Biochemist: The target is a predicted nucleotidyltransferase from Sporomusaceae.

Target sequence: MAGQPAKRVGVNEVRGKILPLCQERPTIAAVFLFGSYGTCYQTQFSDIDLGVLFFPDGIPNLRGEMGLAGAFSSALGRDDVDLVIMNKAPLPLRYRIVAEGEILYEKDYVYTSDFLAATYKYFLDYNIDYRMFMAEYSRSLKEAYKVNG

Starting minibinder: SDEEEREEARRVEREVFALLSEKGDYEKAIAIQRKYVERLAANAPDASPMERRRLRLARVLLAVLERQRREQ

Here is the predicted structure of the unmutated complex.
Amino acid sequence: MAGQPAKRVGVNEVRGKILPLCQERPTIAAVFLFGSYGTCYQTQFSDIDLGVLFFPDGIPNLRGEMGLAGAFSSALGRDDVDLVIMNKAPLPLRYRIVAEGEILYEKDYVYTSDFLAATYKYFLDYNIDYRMFMAEYSRSLKEAYKVNG
Amino acid sequence: SDEEEREEARRVEREVFALLSEKGDYEKAIAIQRKYVERLAANAPDASPMERRRLRLARVLLAVLERQRREQ
């Protein structure tokens, strides 16, 4: 048995069901599946978590996001679909989706790859700045305690 | 197994990130990442979708590191 074939069938069904929706919307660059669905951690209660990447000129406003969420739910026939607009996502969530997610749909390989690279660059910069901040903060605390003596 | 490969990916990532943040050692970080990419590529002729994704991400990170080295 090669890994988790039953859960792979579910992922392939999701991919197939969303394909027409993605093809009809030229502004969708890629769709990622993340979270527990389709992994060894999937339960009967797992939501379907989708990250949608848009080309820059097609990033939806709030009304567009709500309409898109409804469209994905309808296409999948489920009401437990969670949608993240990757262009707007906070960096920790964006990084998680990129690093752990599976691409279900990809319209433009180069644009998507540039997005992946930008995500890694931002995350590296974030981790370097955080570690430098924590080291300086710890040093400042040590200096403050010397004054008590 | 898939769990072992996930653990290896995380381990390599942590080592690369630590070399950059603690030492600024782009040359060693790139060498480690390149070796990891080469190992994944050698095992990929019948790669699963997950293995193909892992190789793609590893190559993307390698390219980012090489670009950042040039800019540092």

Structural biologist: All the structures here, and all the gains or losses in binding, are computed by a model rather than measured.

Biochemist: What happens with L57->R/V60->L in the binder's third helix?

Structural biologist: Predicted affinity is about unchanged, so the starting design remains the incumbent. R57 keeps leucine's contact with target A99 and adds hydrogen bonds to the backbone of A99 and G101. Valine 60 lies against target L116, A117 and Y120, whereas leucine reaches only L116. Gains and losses may cancel.

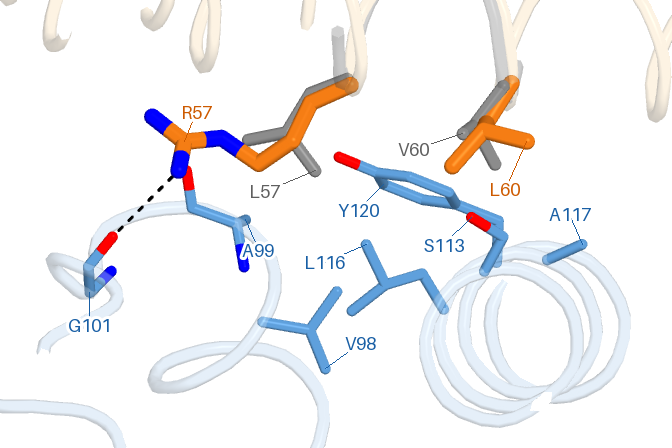
L57->R/V60->L near target A99, G101 and L116, with old side chains gray, new ones orange and target residues blue. The close-ups each come from a single predicted structure, whose polar contacts are dashed; the text goes by what most predictions agree on, which may be fewer bonds.

Biochemist: What about E13->M in the first helix with Q68->E in the third?

Structural biologist: Predicted affinity falls sharply, and the binder cannot be placed reliably. Methionine cannot replace E13's hydrogen bond to target Y95. Q68 only grazes target K121, L124 and D125, but a glutamate there might repel D125. Either change could be responsible.

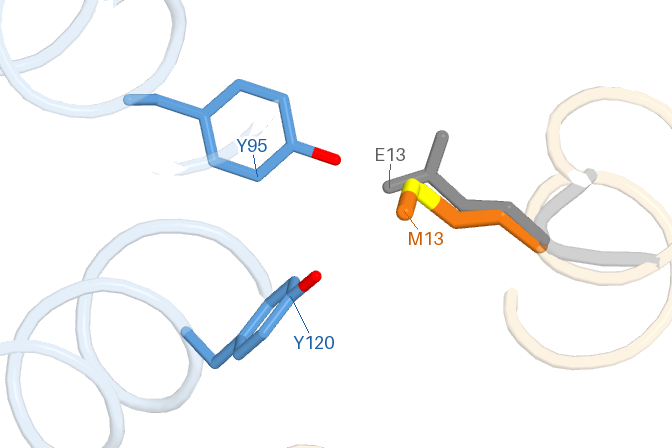
E13->M laid onto the incumbent's pose beside target Y95 and Y120.

Biochemist: And F17->Y/V64->I?

Structural biologist: The modelled interaction gets much weaker, again with no dependable binding position. F17 rests against target F123 and L124, and V64 against A117, Y120 and K121. An added hydroxyl or methyl group might crowd those hydrophobic contacts, but that is conjecture.

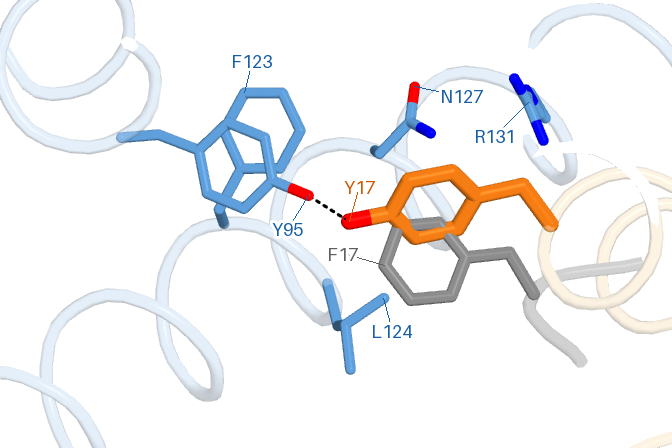
F17->Y with target Y95, F123 and L124.

Biochemist: How does R53->L/R56->L fare?

Structural biologist: It is predicted to destabilize the complex greatly, leaving the placement uncertain. R53 hydrogen-bonds to the backbone of target G101. R56 forms a salt bridge with target E106 and hydrogen bonds to S113 and the Y109 backbone. Leucine side chains can supply none of these.

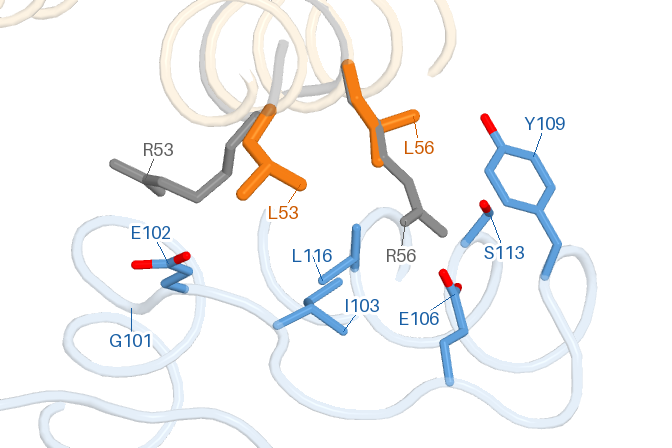
R53->L/R56->L laid onto the incumbent's pose near target G101, E106, Y109 and S113.

Biochemist: What does R56->W/V64->L do?

Structural biologist: Predicted affinity decreases. Tryptophan leans against target S113 and A117 without arginine's polar bonds, and L64 retains only K121 from valine's partners. The binder moves, and its L57 loses target A99. Hydrophobic bulk seems a poor substitute for the R56 network, although position 64 may contribute.

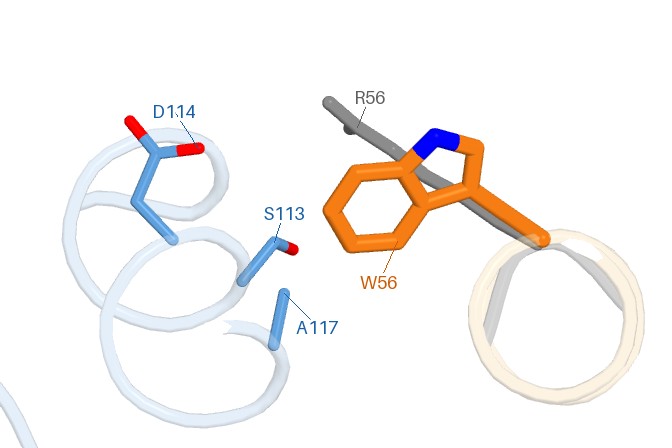
R56->W near target S113 and A117, with the old binder laid onto the new pose.

Biochemist: Next is S21->F/R56->N.

Structural biologist: The modelled interaction gets weaker. In the first helix, F21 trades serine's hydrogen bond to target R131 for contact with I128, R131 and M132. N56 only brushes target A117 as the binder repositions. Asparagine is polar, but uncharged and probably too short to do arginine's job.

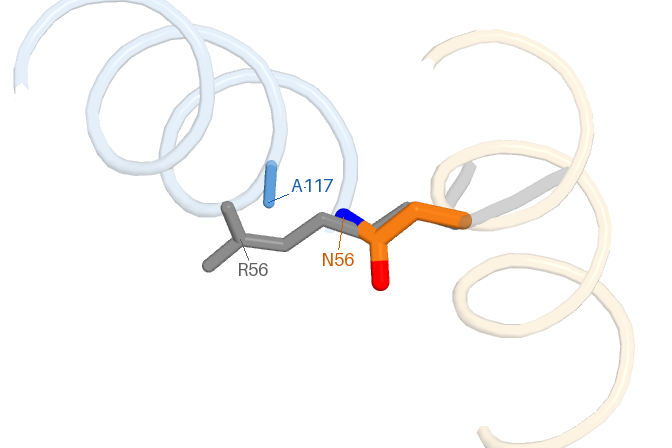
R56->N near target A117, with the old binder laid onto the new pose.

Biochemist: What if the changes are F17->H/R56->H?

Structural biologist: Predicted affinity drops steeply, and no trustworthy arrangement emerges. Histidine is more polar than phenylalanine, which may suit target F123 and L124 poorly. At 56, it lacks the reach and dependable positive charge that arginine offers target E106.

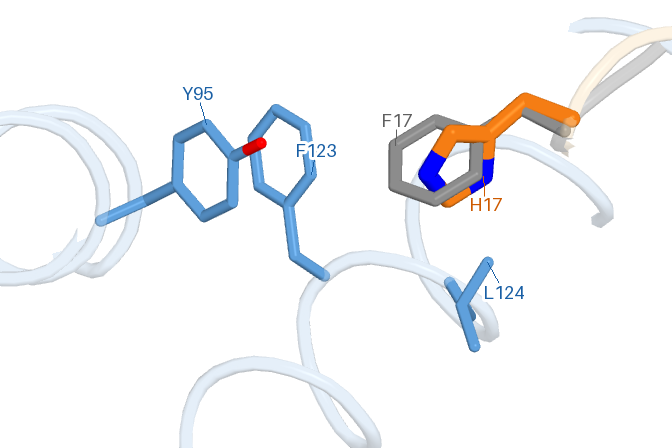
F17->H laid onto the incumbent's pose beside target Y95, F123 and L124.

Biochemist: And F17->M/R56->H?

Structural biologist: This candidate is predicted to destabilize the complex severely. The binder settles differently, with M17 against target L124, N127 and I128 but away from F123, and H56 against A117. Binder R53 takes over the salt bridge to target E106, apparently without making up for the lost contacts.

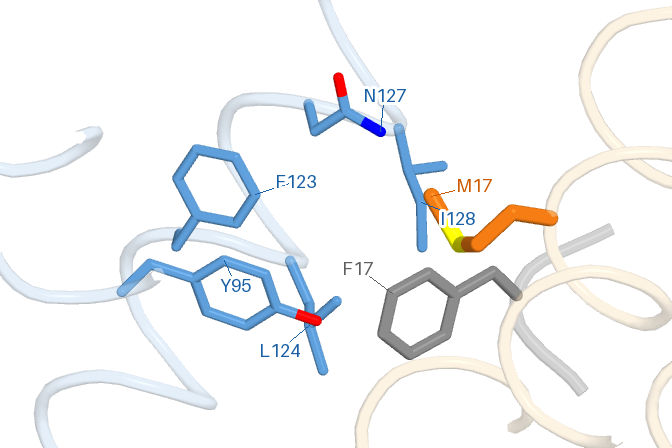
F17->M with target F123, L124, N127 and I128.

Biochemist: How about R10->L/L57->V?

Structural biologist: Predicted affinity falls. R10, in the first helix, only skims target E100, and leucine finds no lasting partner. The shorter V57 touches target Y120 in place of A99. Losing reach toward A99 or positive charge near E100 could matter, though the contacts do not settle it.

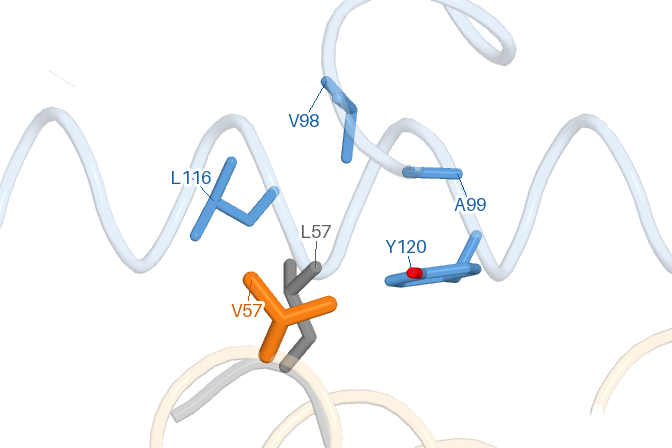
L57->V with target A99, L116 and Y120.

Biochemist: What comes of V60->I/Q68->R?

Structural biologist: Predicted affinity rises, and this candidate becomes the incumbent. Isoleucine preserves valine's branching near the backbone and its contacts with target L116, A117 and Y120, while extending to S113. Where glutamine hardly engages, R68 forms a salt bridge with target D125 and lies against I128. Both changes plausibly help, but their shares are unknown.

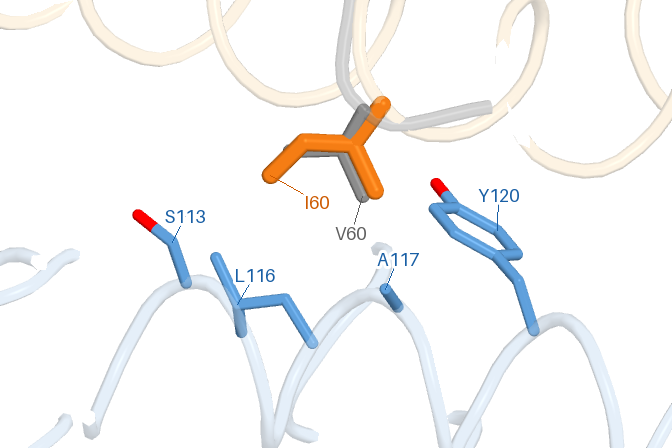
V60->I with target S113, L116, A117 and Y120.

Biochemist: From that incumbent, what does I60->L/R68->K give?

Structural biologist: The modelled interaction gets weaker. Lysine keeps the salt bridge to target D125, though it touches L124 instead of I128. Leucine at 60 again reaches only target L116, giving up S113, A117 and Y120. Side-chain shape may matter here, but the lysine could share the cost.

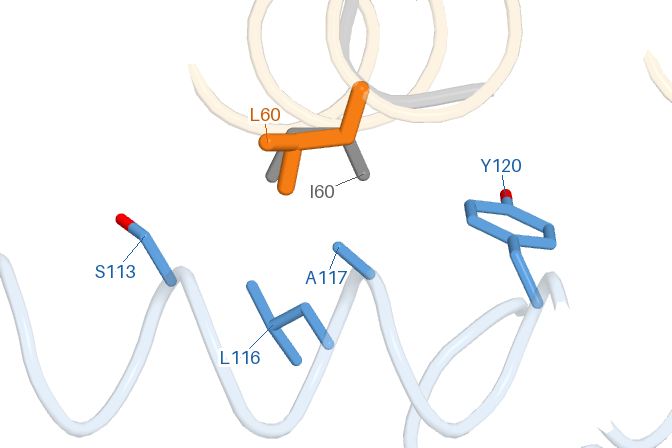
I60->L with target S113, L116, A117 and Y120.

Biochemist: And R56->E/L57->Y?

Structural biologist: Predicted affinity decreases markedly. Glutamate reverses the charge that pairs with target E106 and ends up just grazing A117. Y57 keeps target L116 and Y120 but exchanges A99 for A117. As the binder moves, its R10 loses the salt bridge it makes with target E100 in the incumbent, and F17 leaves target F123.

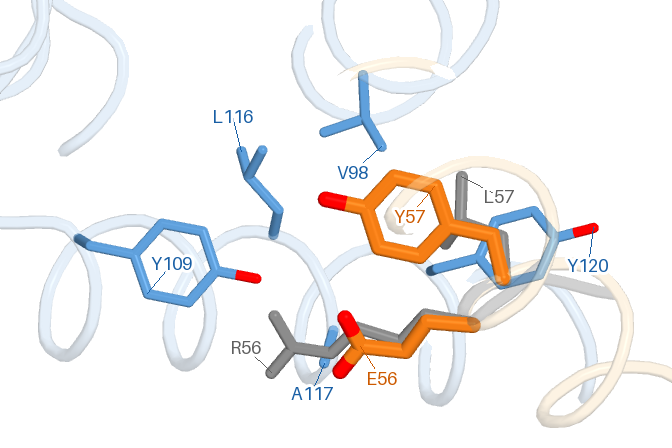
R56->E/L57->Y near target Y109, L116, A117 and Y120, with the old binder laid onto the new pose.

Biochemist: What about P45->A, in a binder loop, together with R56->H?

Structural biologist: The modelled interaction gets far weaker. Neither residue at 45 has a persistent target contact, while H56 loses arginine's polar network and scarcely meets target A117. The binder is displaced again. That points toward position 56, although removing proline could also alter the loop.

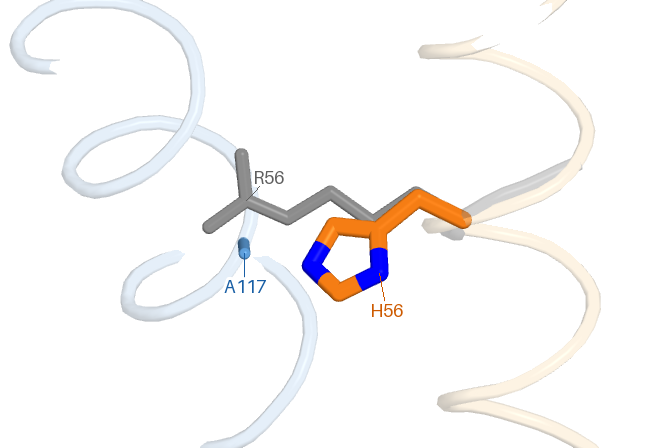
R56->H near target A117, with the old binder laid onto the new pose.

Biochemist: How does L20->T/I60->F turn out?

Structural biologist: Predicted affinity plunges, and the binding position becomes uncertain. I60 fits against target S113, L116, A117 and Y120, where a phenyl ring may be too large. In the first helix, threonine offers less hydrophobic surface than L20 presents to target I128, and it favors helices less.

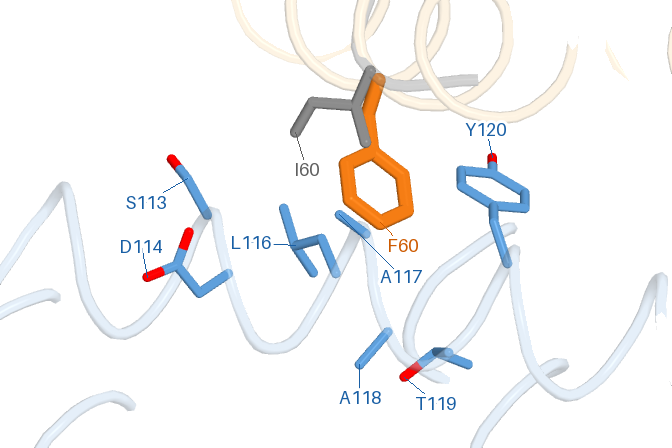
I60->F laid onto the incumbent's pose beside target S113, L116, A117 and Y120.

Biochemist: And R56->H/L61->S?

Structural biologist: These changes are predicted to destabilize the complex substantially. The binder again moves, with H56 only brushing target A117. L61 sits against target Y120, whereas the small serine hardly reaches Y120 or L124. Every candidate containing H56 so far does about as poorly, so serine's own cost is unclear.

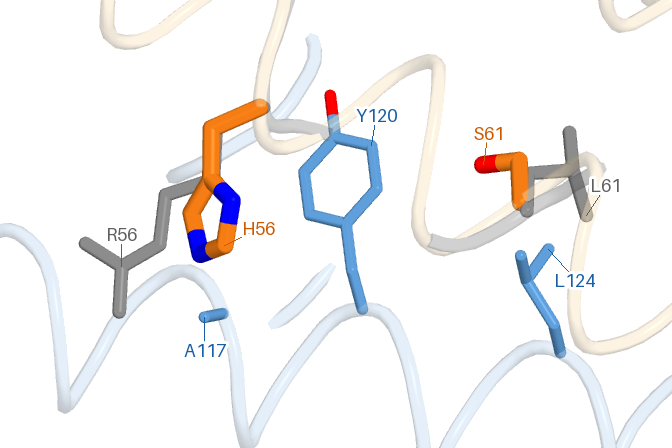
R56->H/L61->S near target A117, Y120 and L124, with the old binder laid onto the new pose.

Biochemist: What happens with F17->R/S21->R?

Structural biologist: There is a large fall in predicted affinity. R17 hydrogen-bonds to target N127 but gives up the phenyl ring's contacts with Y95, F123 and L124, probably a poor trade on a hydrophobic patch. R21 loses serine's contact with target R131, perhaps through charge repulsion.

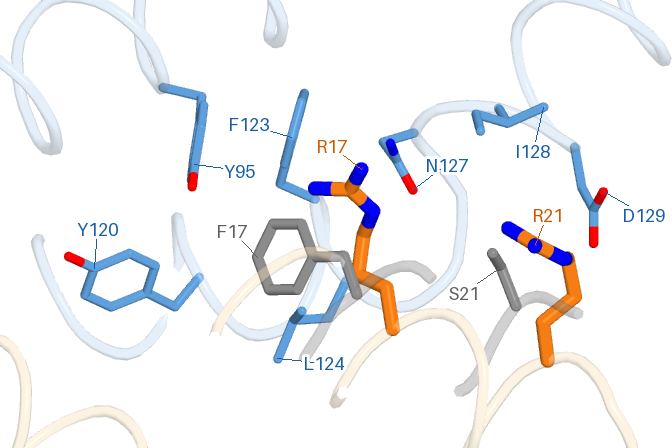
F17->R/S21->R with target Y95, F123, L124 and N127.

Biochemist: What about E13->D/L61->F?

Structural biologist: The modelled interaction gets stronger, making this the incumbent. The shorter aspartate keeps the hydrogen bond to target Y95 and adds one to Y120. F61 spans target Y120 and L124, where leucine meets only Y120. Binder I60 loses its contact with Y120, but that tyrosine now has polar and aromatic partners, which may explain the gain. Neither change is tested alone.

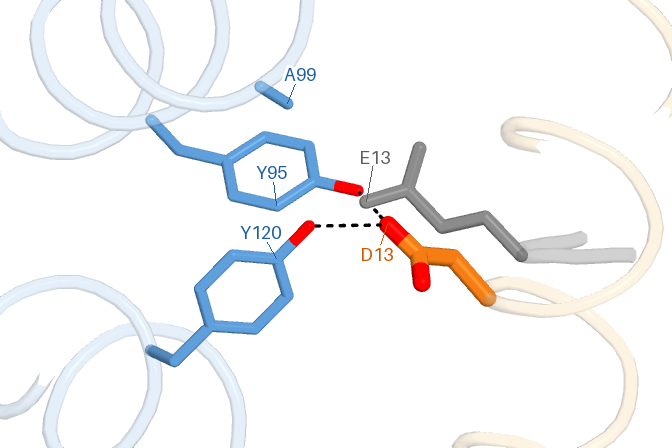
E13->D with target Y95, A99 and Y120.

Biochemist: On that background, what does R10->N/L20->W do?

Structural biologist: Predicted affinity decreases. Asparagine cannot maintain R10's salt bridge with target E100, and binder R6 also loses its hydrogen bond to the E100 backbone. W20 touches target L124 just as leucine does, so its bulk adds no new partner. The loosened hold on E100 is a plausible cause.

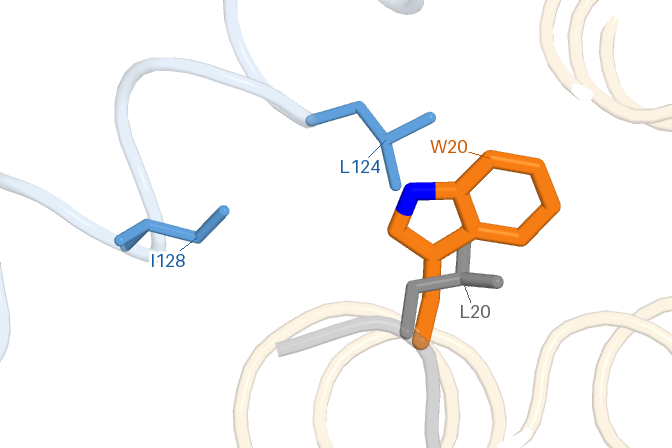
L20->W with target L124 and I128.

Biochemist: And E22->F/F61->R?

Structural biologist: Predicted affinity is essentially level, and the incumbent stays. F22, in the first helix, forfeits glutamate's salt bridge to target R131. R61 loses target L124 but still lies along Y120 and hydrogen-bonds to Y95, while binder D13 lets go of Y120. The new bond, and added contacts from binder V64 and L65 to Y120, may offset the losses.

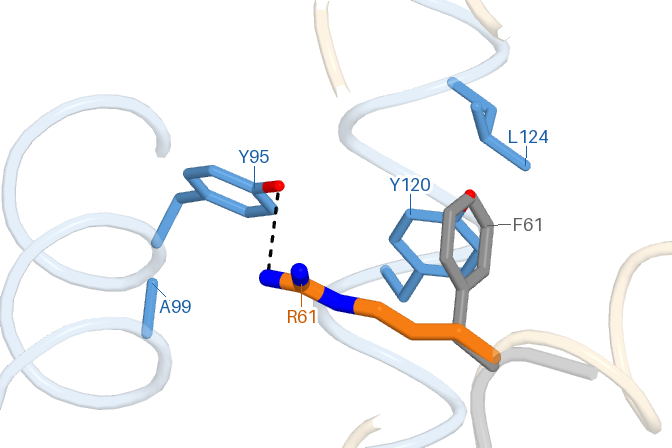
F61->R with target Y95, Y120 and L124.

Biochemist: Which design comes out best overall?

Structural biologist: The one carrying E13->D/V60->I/L61->F/Q68->R. Its predicted affinity is far above that of the start, and its interface is modelled with confidence.

Final sequence: SDEEEREEARRVDREVFALLSEKGDYEKAIAIQRKYVERLAANAPDASPMERRRLRLARIFLAVLERRRREQ

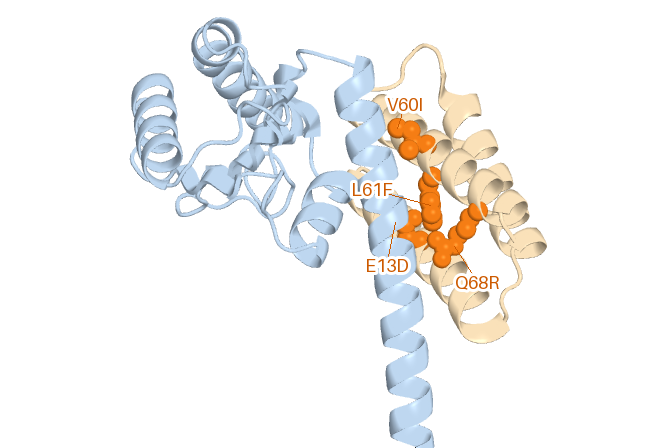
The final complex, with the target pale blue, the binder pale orange and side chains that differ from the start as orange spheres.

Biochemist: So what does this target want from a binder?

Structural biologist: The predictions favor a hydrophobic center with polar anchors around it, presented by the first and third helices. Because the changes come in pairs, each preference is an inference. The best supported is arginine at binder position 56, long and charged enough to link target E106, Y109 and S113. Every candidate replacing it has lower predicted affinity. Nearby, binder R53 bonds to the backbone of target V98 and G101.

In the center, the predictions favor phenylalanine at 17 against target Y95, F123 and L124, leucine at 57 against A99 and L116, isoleucine at 60 against S113, L116 and A117, and valine at 64 against A117 and K121. Position 61 seems to suit a large side chain that can lie along target Y120, with phenylalanine retained and arginine apparently tolerated.

Around these, they favor aspartate at 13 for target Y95 and Y120, arginine at 10 for target E100, and arginine at 68 for target D125. They argue against replacing R56 or F17, putting an aromatic ring at 60, removing the charge at 10, or placing like charges beside target D125 or R131.